An exposed tryptophan among positively charged side chains poses a mixed chemical problem: a binder must cover nonpolar surface while leaving the neighbouring charges either paired or solvated. Such was the site examined here, on a metal-binding protein from Rhodobacterales, and the binder was an 82-residue miniprotein. All structures and binding outcomes were computed predictions rather than measurements.

The target sequence, possibly one domain of the protein, was: MTKHATELLVCVKCRRGSDAPEDGIRPGQALHDALSAQDLPEGVTLRAVECLQNCDNGCSIALRGGPNRWTYVYGNLDETEHLATLTEGAALYHDSADGLIPWRTRPEHFKRNCIARIPPLEDDNV

The starting binder was: GYLQRRILMMFFAFAKRRYSSARMLSSDSFEFIKKSGKKITVEVIDPNGRPLGSAFVNGRMKMTALVEESDVDEISRLFFID

Structure prediction before any mutation:
């Protein structure tokens, strides 16, 4: 009946490797809030999470989309430079039935900044 | 499979030509040391009959993607050259 929604998880606690941001909002929260103000692609849901354990690599996000898709974690994201990258990348992910995306179609940032890939749930778990 | 292994060996040939440290770690992976001292690990696996390539720097993943033979030169130049 339905294709699983894509979840775009954003670490809102990211300090971009800093122990003590001077003023204002943390970079991860700024990224989340900027994405929240965007028109996200159909089927993509934004979700805040508290930690992806990757503060040293700039802001981090994850893409996941149900039991049959690979899950990806990307880093080195910037709340002003990468909004289009994330919305475009999330749409590409959503259009892939197993979450695997060809090298040539990826946004440039996703070509070099993948931190982790997590396989789908095994068939015997479903 | 055959395509996955061919792509892996194309990556390995690129690295071996440039770095004497290049060595196979398993049937699906190899490593080498760049001039900078960074260790590069390359893996190509075949989860659904489509080669999935990954590159790691000092044990941390930097890329993963479906890879065709035509992608090998571009990926190698991005990650293997100082």
């Amino acid at each position: 009946m339905t294709k699983h929604a894509t979840e775009l998880l954003v670490c809102v606690k990211c300090r971009r490797g800093s122990d003590a941001p001077e003023d204002g909002i943390r970079p991860g929260q700024a990224l989340h809030d900027a994405l929240s103000a965007q028109d996200l692609p159909e089927g993509v849901t934004l979700r805040a999470v508290e930690c992806l354990q990757n503060c040293d690599n700039g802001c981090s996000i994850a893409l996941r989309g149900g039991p049959n898709r690979w899950t990806y974690v990307y880093g080195n994201l910037d709340e002003t430079e990468h909004l289009a990258t994330l919305t475009e990348g999330a749409a590409l992910y959503h259009d892939s039935a197993d979450g695997l995306i060809p090298w040539r179609t990826r946004p440039e940032h996703f070509k070099r900044n993948c931190i982790a890939r997590i396989p789908p749930l095994e068939d015997d778990n479903v | 499979g055959y395509l996955q292994r061919r792509i892996l060996m194309m990556f390995f040939a690129f690295a071996k030509r440039r770095y004497s440290s290049a060595r196979m770690l398993s049937s699906d992976s190899f490593e080498f040391i760049k001039k900078s001292g960074k260790k590069i690990t390359v893996e190509v696996i075949d989860p659904n009959g489509r080669p999935l390539g990954s590159a790691f720097v000092n044990g941390r993943m930097k890329m993963t993607a479906l890879v065709e033979e035509s992608d090998v030169d571009e990926i190698s130049r991005l990650f293997f050259i100082d």

In the starting model, binder strand 5 (including M61 to L66) formed backbone hydrogen bonds with target loops, while binder helix 2 met the target's W103, R104, K111 and R112. Each candidate was built from and compared with the template, the best design up to that point.

## Candidate 1

In the presence of R60Q and I75Y, predicted binding appeared diminished. Binder R60, on strand 5, had made no persistent contact, whereas I75, on helix 2, had rested against target W103. A bulkier tyrosine may have crowded that indole, but the candidate could not be placed reliably, and neither substitution was tested alone.

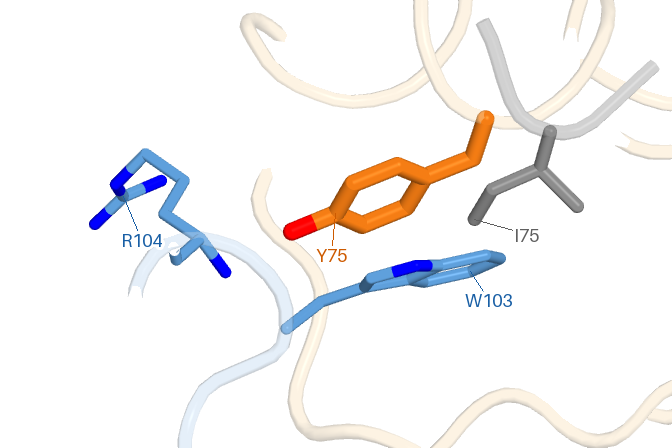
I75Y beside target W103 and R104, with the old side chain gray, the new one orange and target residues blue. Each close-up shows one of several predicted models, with close polar atoms joined by dashes; the text counts only contacts that most of the models share.

## Candidate 2

The F79W candidate underperformed the template in predicted binding. On helix 2, F79 had lain against target R112. Tryptophan offers arginine a broader aromatic face but needs more room; without a dependable model, the cause of the decline remained open.

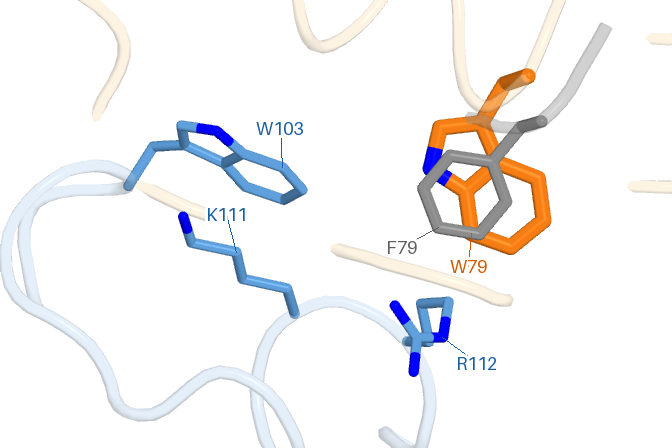
F79W with target W103, K111 and R112.

## Candidate 3

Benchmarked against the template, the candidate carrying K62Q, D71I, E74L and I75R ranked lower for predicted binding. Binder K62 had bonded through its backbone to target N113 and C114, while D71 and E74 had formed salt bridges with target R104 and K111, respectively. The new arrangement was uncertain, but removing these acids and adding arginine plausibly made helix 2 a poor match for a cationic surface.

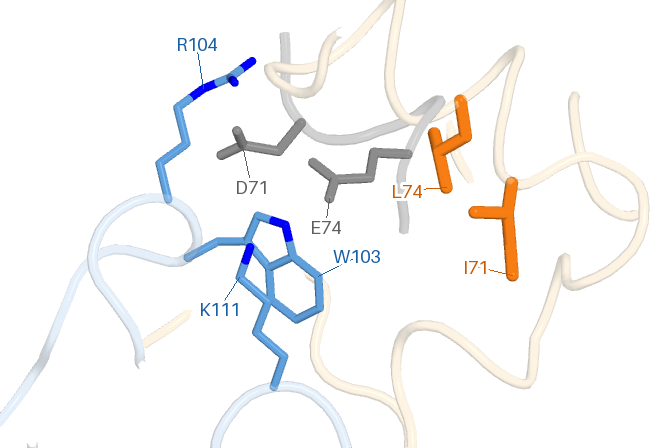
D71I and E74L, overlaid on the template's pose, with target W103, R104 and K111.

## Candidate 4

With M63I, D71W, I75Y and F79V together, the modelled complex weakened. Binder M63, D71 and I75 had all bordered target W103, so much of its surroundings changed at once. The acid facing target R104 and the ring facing R112 also disappeared. No trustworthy geometry emerged to distinguish these possible causes.

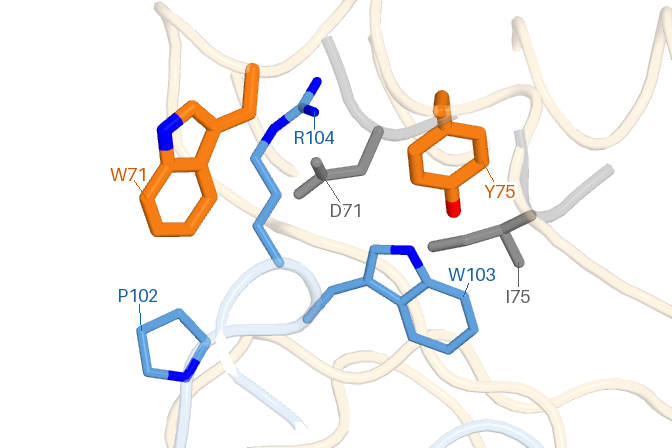
I75Y and D71W, superimposed on the template's pose, with target P102, W103 and R104.

## Candidate 5

In the R50H and E74W candidate, the computed association was weaker than in the template. The binder's loop residue R50 had paired with target D98, and E74 had engaged target K111 and hydrogen-bonded to W103. Largely neutral replacements probably sacrificed those charge pairs, although the binding mode was unresolved.

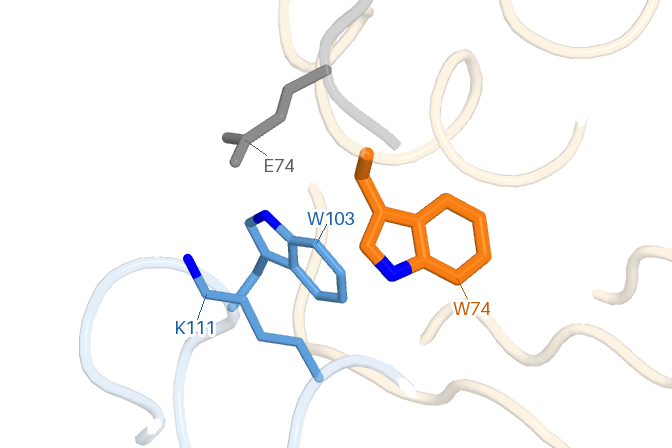
E74W, laid onto the template's pose, with target W103 and K111.

## Candidate 6

The candidate combining R60V, M63H, S70D and D71P was dropped, as it was predicted to bind worse. Binder M63 and D71 had flanked target W103, and the backbone of S70 had bonded to target R104. Proline could have distorted helix 2, and histidine is more polar than methionine, but no reliable complex was available to test either explanation.

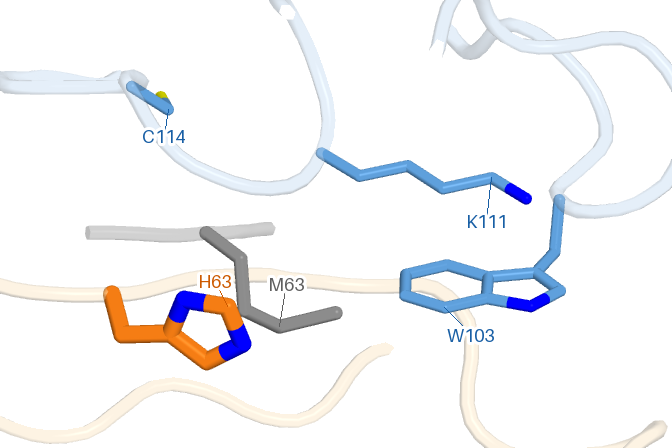
M63H with target W103, K111 and C114.

## Candidate 7

In the presence of T64D and L78D, predicted binding appeared greatly enhanced, and this candidate became the template. On strand 5, T64 had touched target Y72, C114 and R117 and hydrogen-bonded to R117. Aspartate gave up the C114 contact but formed a salt bridge with R117 and a hydrogen bond with Y72, keeping the backbone bond to target R106.

On helix 2, position 78 exchanged packing against target W103 for a salt bridge with R112. Elsewhere, binder L52 and S54 lost their interactions with target R117, and F79 its packing with R112. Pairing carboxylates with arginines apparently outweighed these losses, though the share of each substitution was not established.

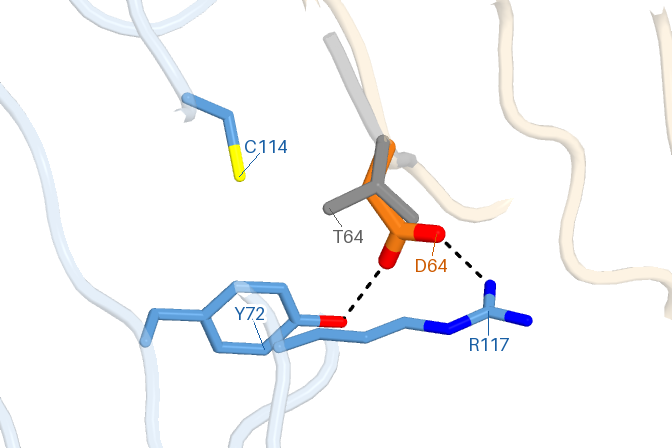
T64D with target Y72, C114 and R117.

## Candidate 8

The candidate with I45V, P47L, K62A and I81S substantially underperformed the template in predicted binding. Binder P47 had sat against target W70, which leucine only grazed, and A62 lacked the backbone bonds to target N113 and C114. Positions 45 and 81 had little or no contact in either model.

Since alanine retains the same backbone groups, the lost bonds suggested a shift in the binder's seating. Consistent with this, binder N48, A65 and L66 lost contacts with target D98, R106 and P102, respectively, while S54 and E74 regained interactions with target R117 and K111.

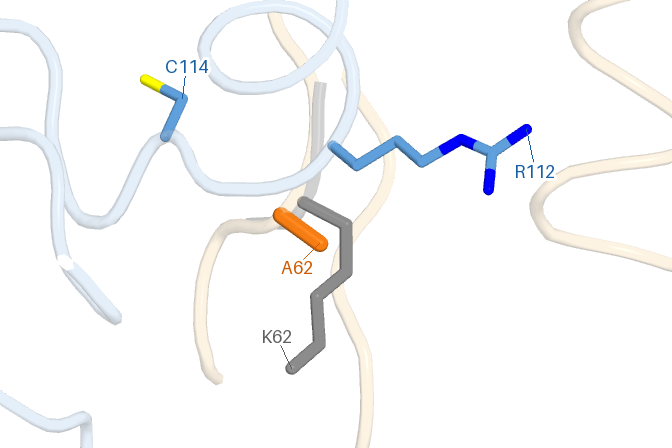
K62A with target R112 and C114.

## Candidate 9

Benchmarked against the template, which now contained D64 and D78, F79W ranked far lower for predicted binding. Here F79 had leaned on target W103, whereas tryptophan merely brushed W103 and K111. Binder M63 also left W103, and N48 and A65 lost their contacts with target D98 and R106. The larger ring may have unsettled the interface, an effect that gains at binder L52, S54 and D64 did not offset.

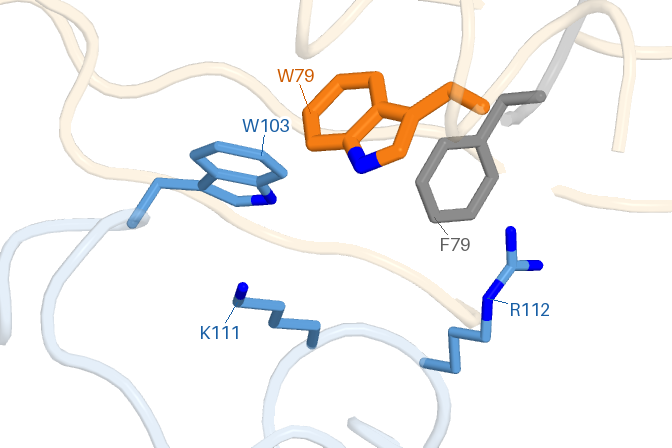
F79W alongside target W103, K111 and R112.

## Candidate 10

Owing to T41V and D73E, the modelled complex weakened sharply. Neither binder T41, on strand 3, nor D73, on helix 2, had consistently touched the target, and the candidate had no well-defined placement. The contacts did not explain this result.

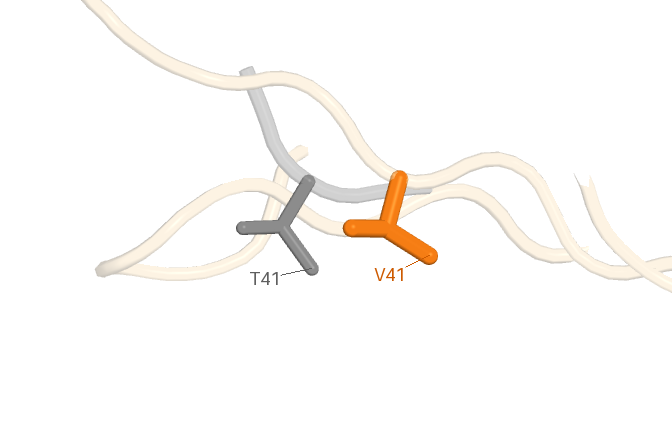
T41V, with no target residue near enough to be drawn.

## Candidate 11

In the N48S candidate, the predicted association was much weaker than in the template. This binder loop asparagine had hydrogen-bonded to target D98. The shorter serine may have failed to reach the carboxylate or to support the loop, although the model was too uncertain to show either.

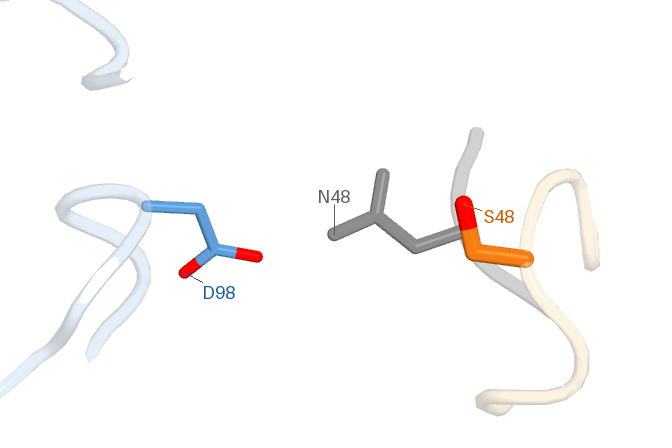
N48S with target D98.

## Candidate 12

The candidate carrying E43K, I45V, G53A and A55I was kept as the new template, since it was predicted to bind better. On strand 3, E43 had formed a salt bridge with target R117, and I45 had lightly touched target W70 and R117. None of the new residues, including A53 and I55 on strand 4, made a lasting contact.

Binder L52 moved from target W70 to R117 and F79 regained R112, while M61 and A65 lost packing with target R117 and R106. These exchanges gave no clear explanation; an indirect adjustment of the binder's sheet was one possibility.

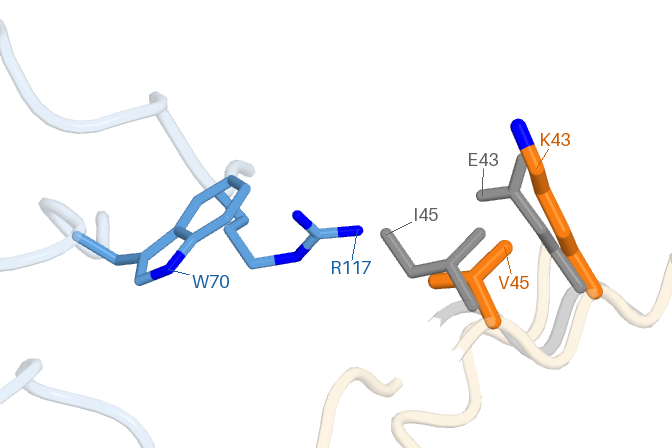
E43K and I45V with target W70 and R117.

## Candidate 13

In the presence of K34L, predicted binding appeared severely diminished. Binder K34, on strand 2, had no stable target partner, and the candidate could not be positioned with confidence. An effect on the fold was conceivable, but the interface offered no explanation.

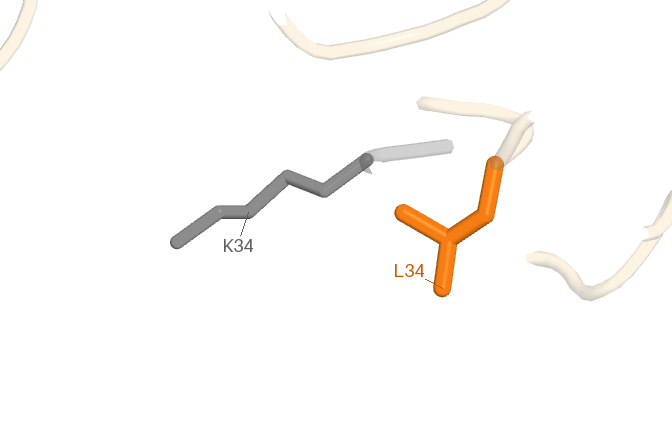
K34L, overlaid on the template's pose, with no target residue close enough to draw.

## Candidate 14

The A65F candidate fell far short of the template in predicted binding. Binder A65 had nestled against target W103, between strand 5 residues that bonded to the target through their backbones. No credible arrangement was obtained, perhaps because a phenyl ring could not fit where the chains approached so closely.

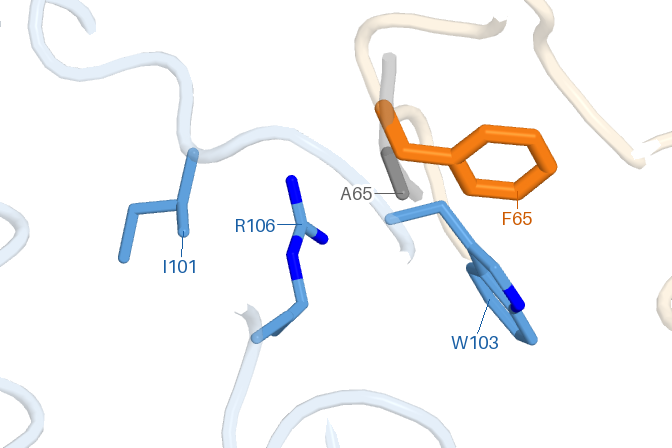
A65F with target I101, W103 and R106.

## Candidate 15

Benchmarked against the template from candidate 12, F79W ranked higher for predicted binding and was carried forward. F79 had contacted both target W103 and R112; tryptophan lay against R112 alone, and binder E74 gained a salt bridge with target R104. An indole can interact favorably with a guanidinium group, yet this substitution had fared worse in candidates 2 and 9. Its benefit therefore seemed to depend on the substitutions accumulated since, which may have altered how helix 2 met the target.

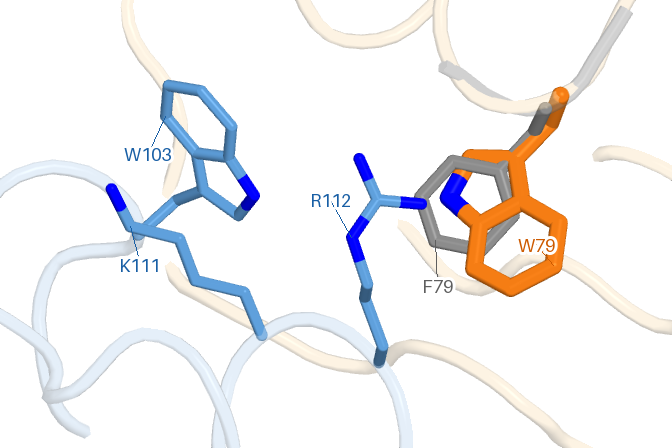
F79W near target W103, K111 and R112.

## Candidate 16

Owing to L52Y and S54Q, the computed complex weakened markedly. On strand 4, L52 had fitted against target L100 and R117, with S54 at the very edge of R117. Both replacements were larger and may have crowded that arginine, although their positions could not be established.

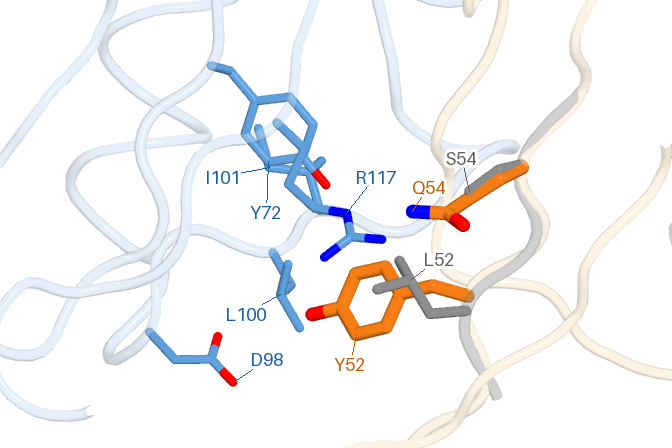
L52Y and S54Q, laid onto the template's pose, with target Y72, D98, L100, I101 and R117.

## Candidate 17

In the candidate with L52F, K62R, D64H and E74H, the predicted association was far weaker than in the template. The histidines removed the carboxylates paired with target R117 and R104, phenylalanine added bulk beside target L100, and arginine replaced a residue that had bonded through its backbone. Lost charge pairing was a plausible cause, but the geometry was undetermined and no substitution was isolated.

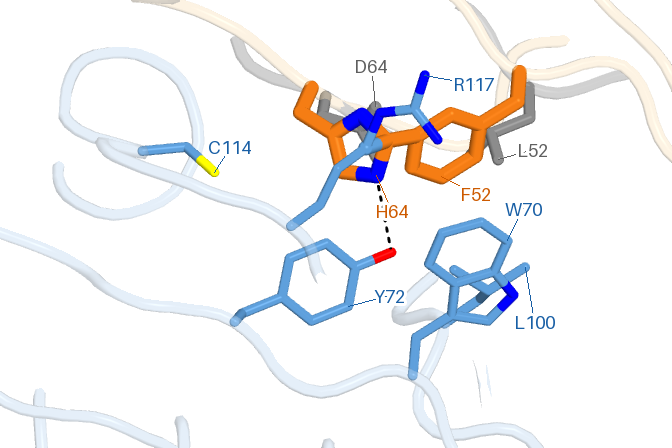
D64H and L52F with target W70, Y72, L100, C114 and R117.

## The resulting design

The best design overall was candidate 15, which carried E43K, I45V, G53A, A55I, T64D, L78D and F79W. It was predicted to bind far better than the starting binder, through a confidently modelled interface.

Its sequence was: GYLQRRILMMFFAFAKRRYSSARMLSSDSFEFIKKSGKKITVKVVDPNGRPLASIFVNGRMKMDALVEESDVDEISRDWFID

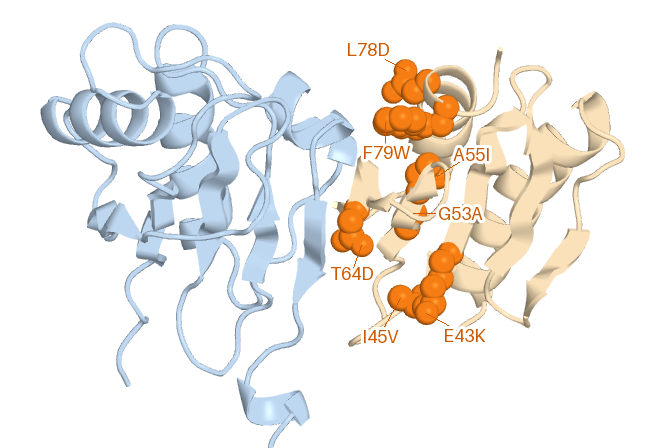
The whole final complex, with the target pale blue, the binder pale orange and side chains differing from the start as orange spheres.

The predictions favored acidic binder residues opposite the target's arginines: D64 for R117, D78 for R112, and D71 and E74 for R104. Around target W103 they favored nonpolar M63 and I75 and a small residue at position 65. Strand 5 supplied backbone hydrogen bonds through K62, D64 and L66, with M61 covering target C114 to A116. At the periphery, the preferred designs retained binder P47 against target W70, L52 against target L100, and N48 and R50 in the loop facing target D98.

Candidates that removed the acids at binder positions 64, 71 or 74, shortened N48, or added bulk at 52, 65 or 75 were disfavored, although only N48S and A65F were tested alone. Position 79 suited an aromatic ring beside target R112, with tryptophan favored over phenylalanine only once the substitutions on strands 3 and 4 were in place.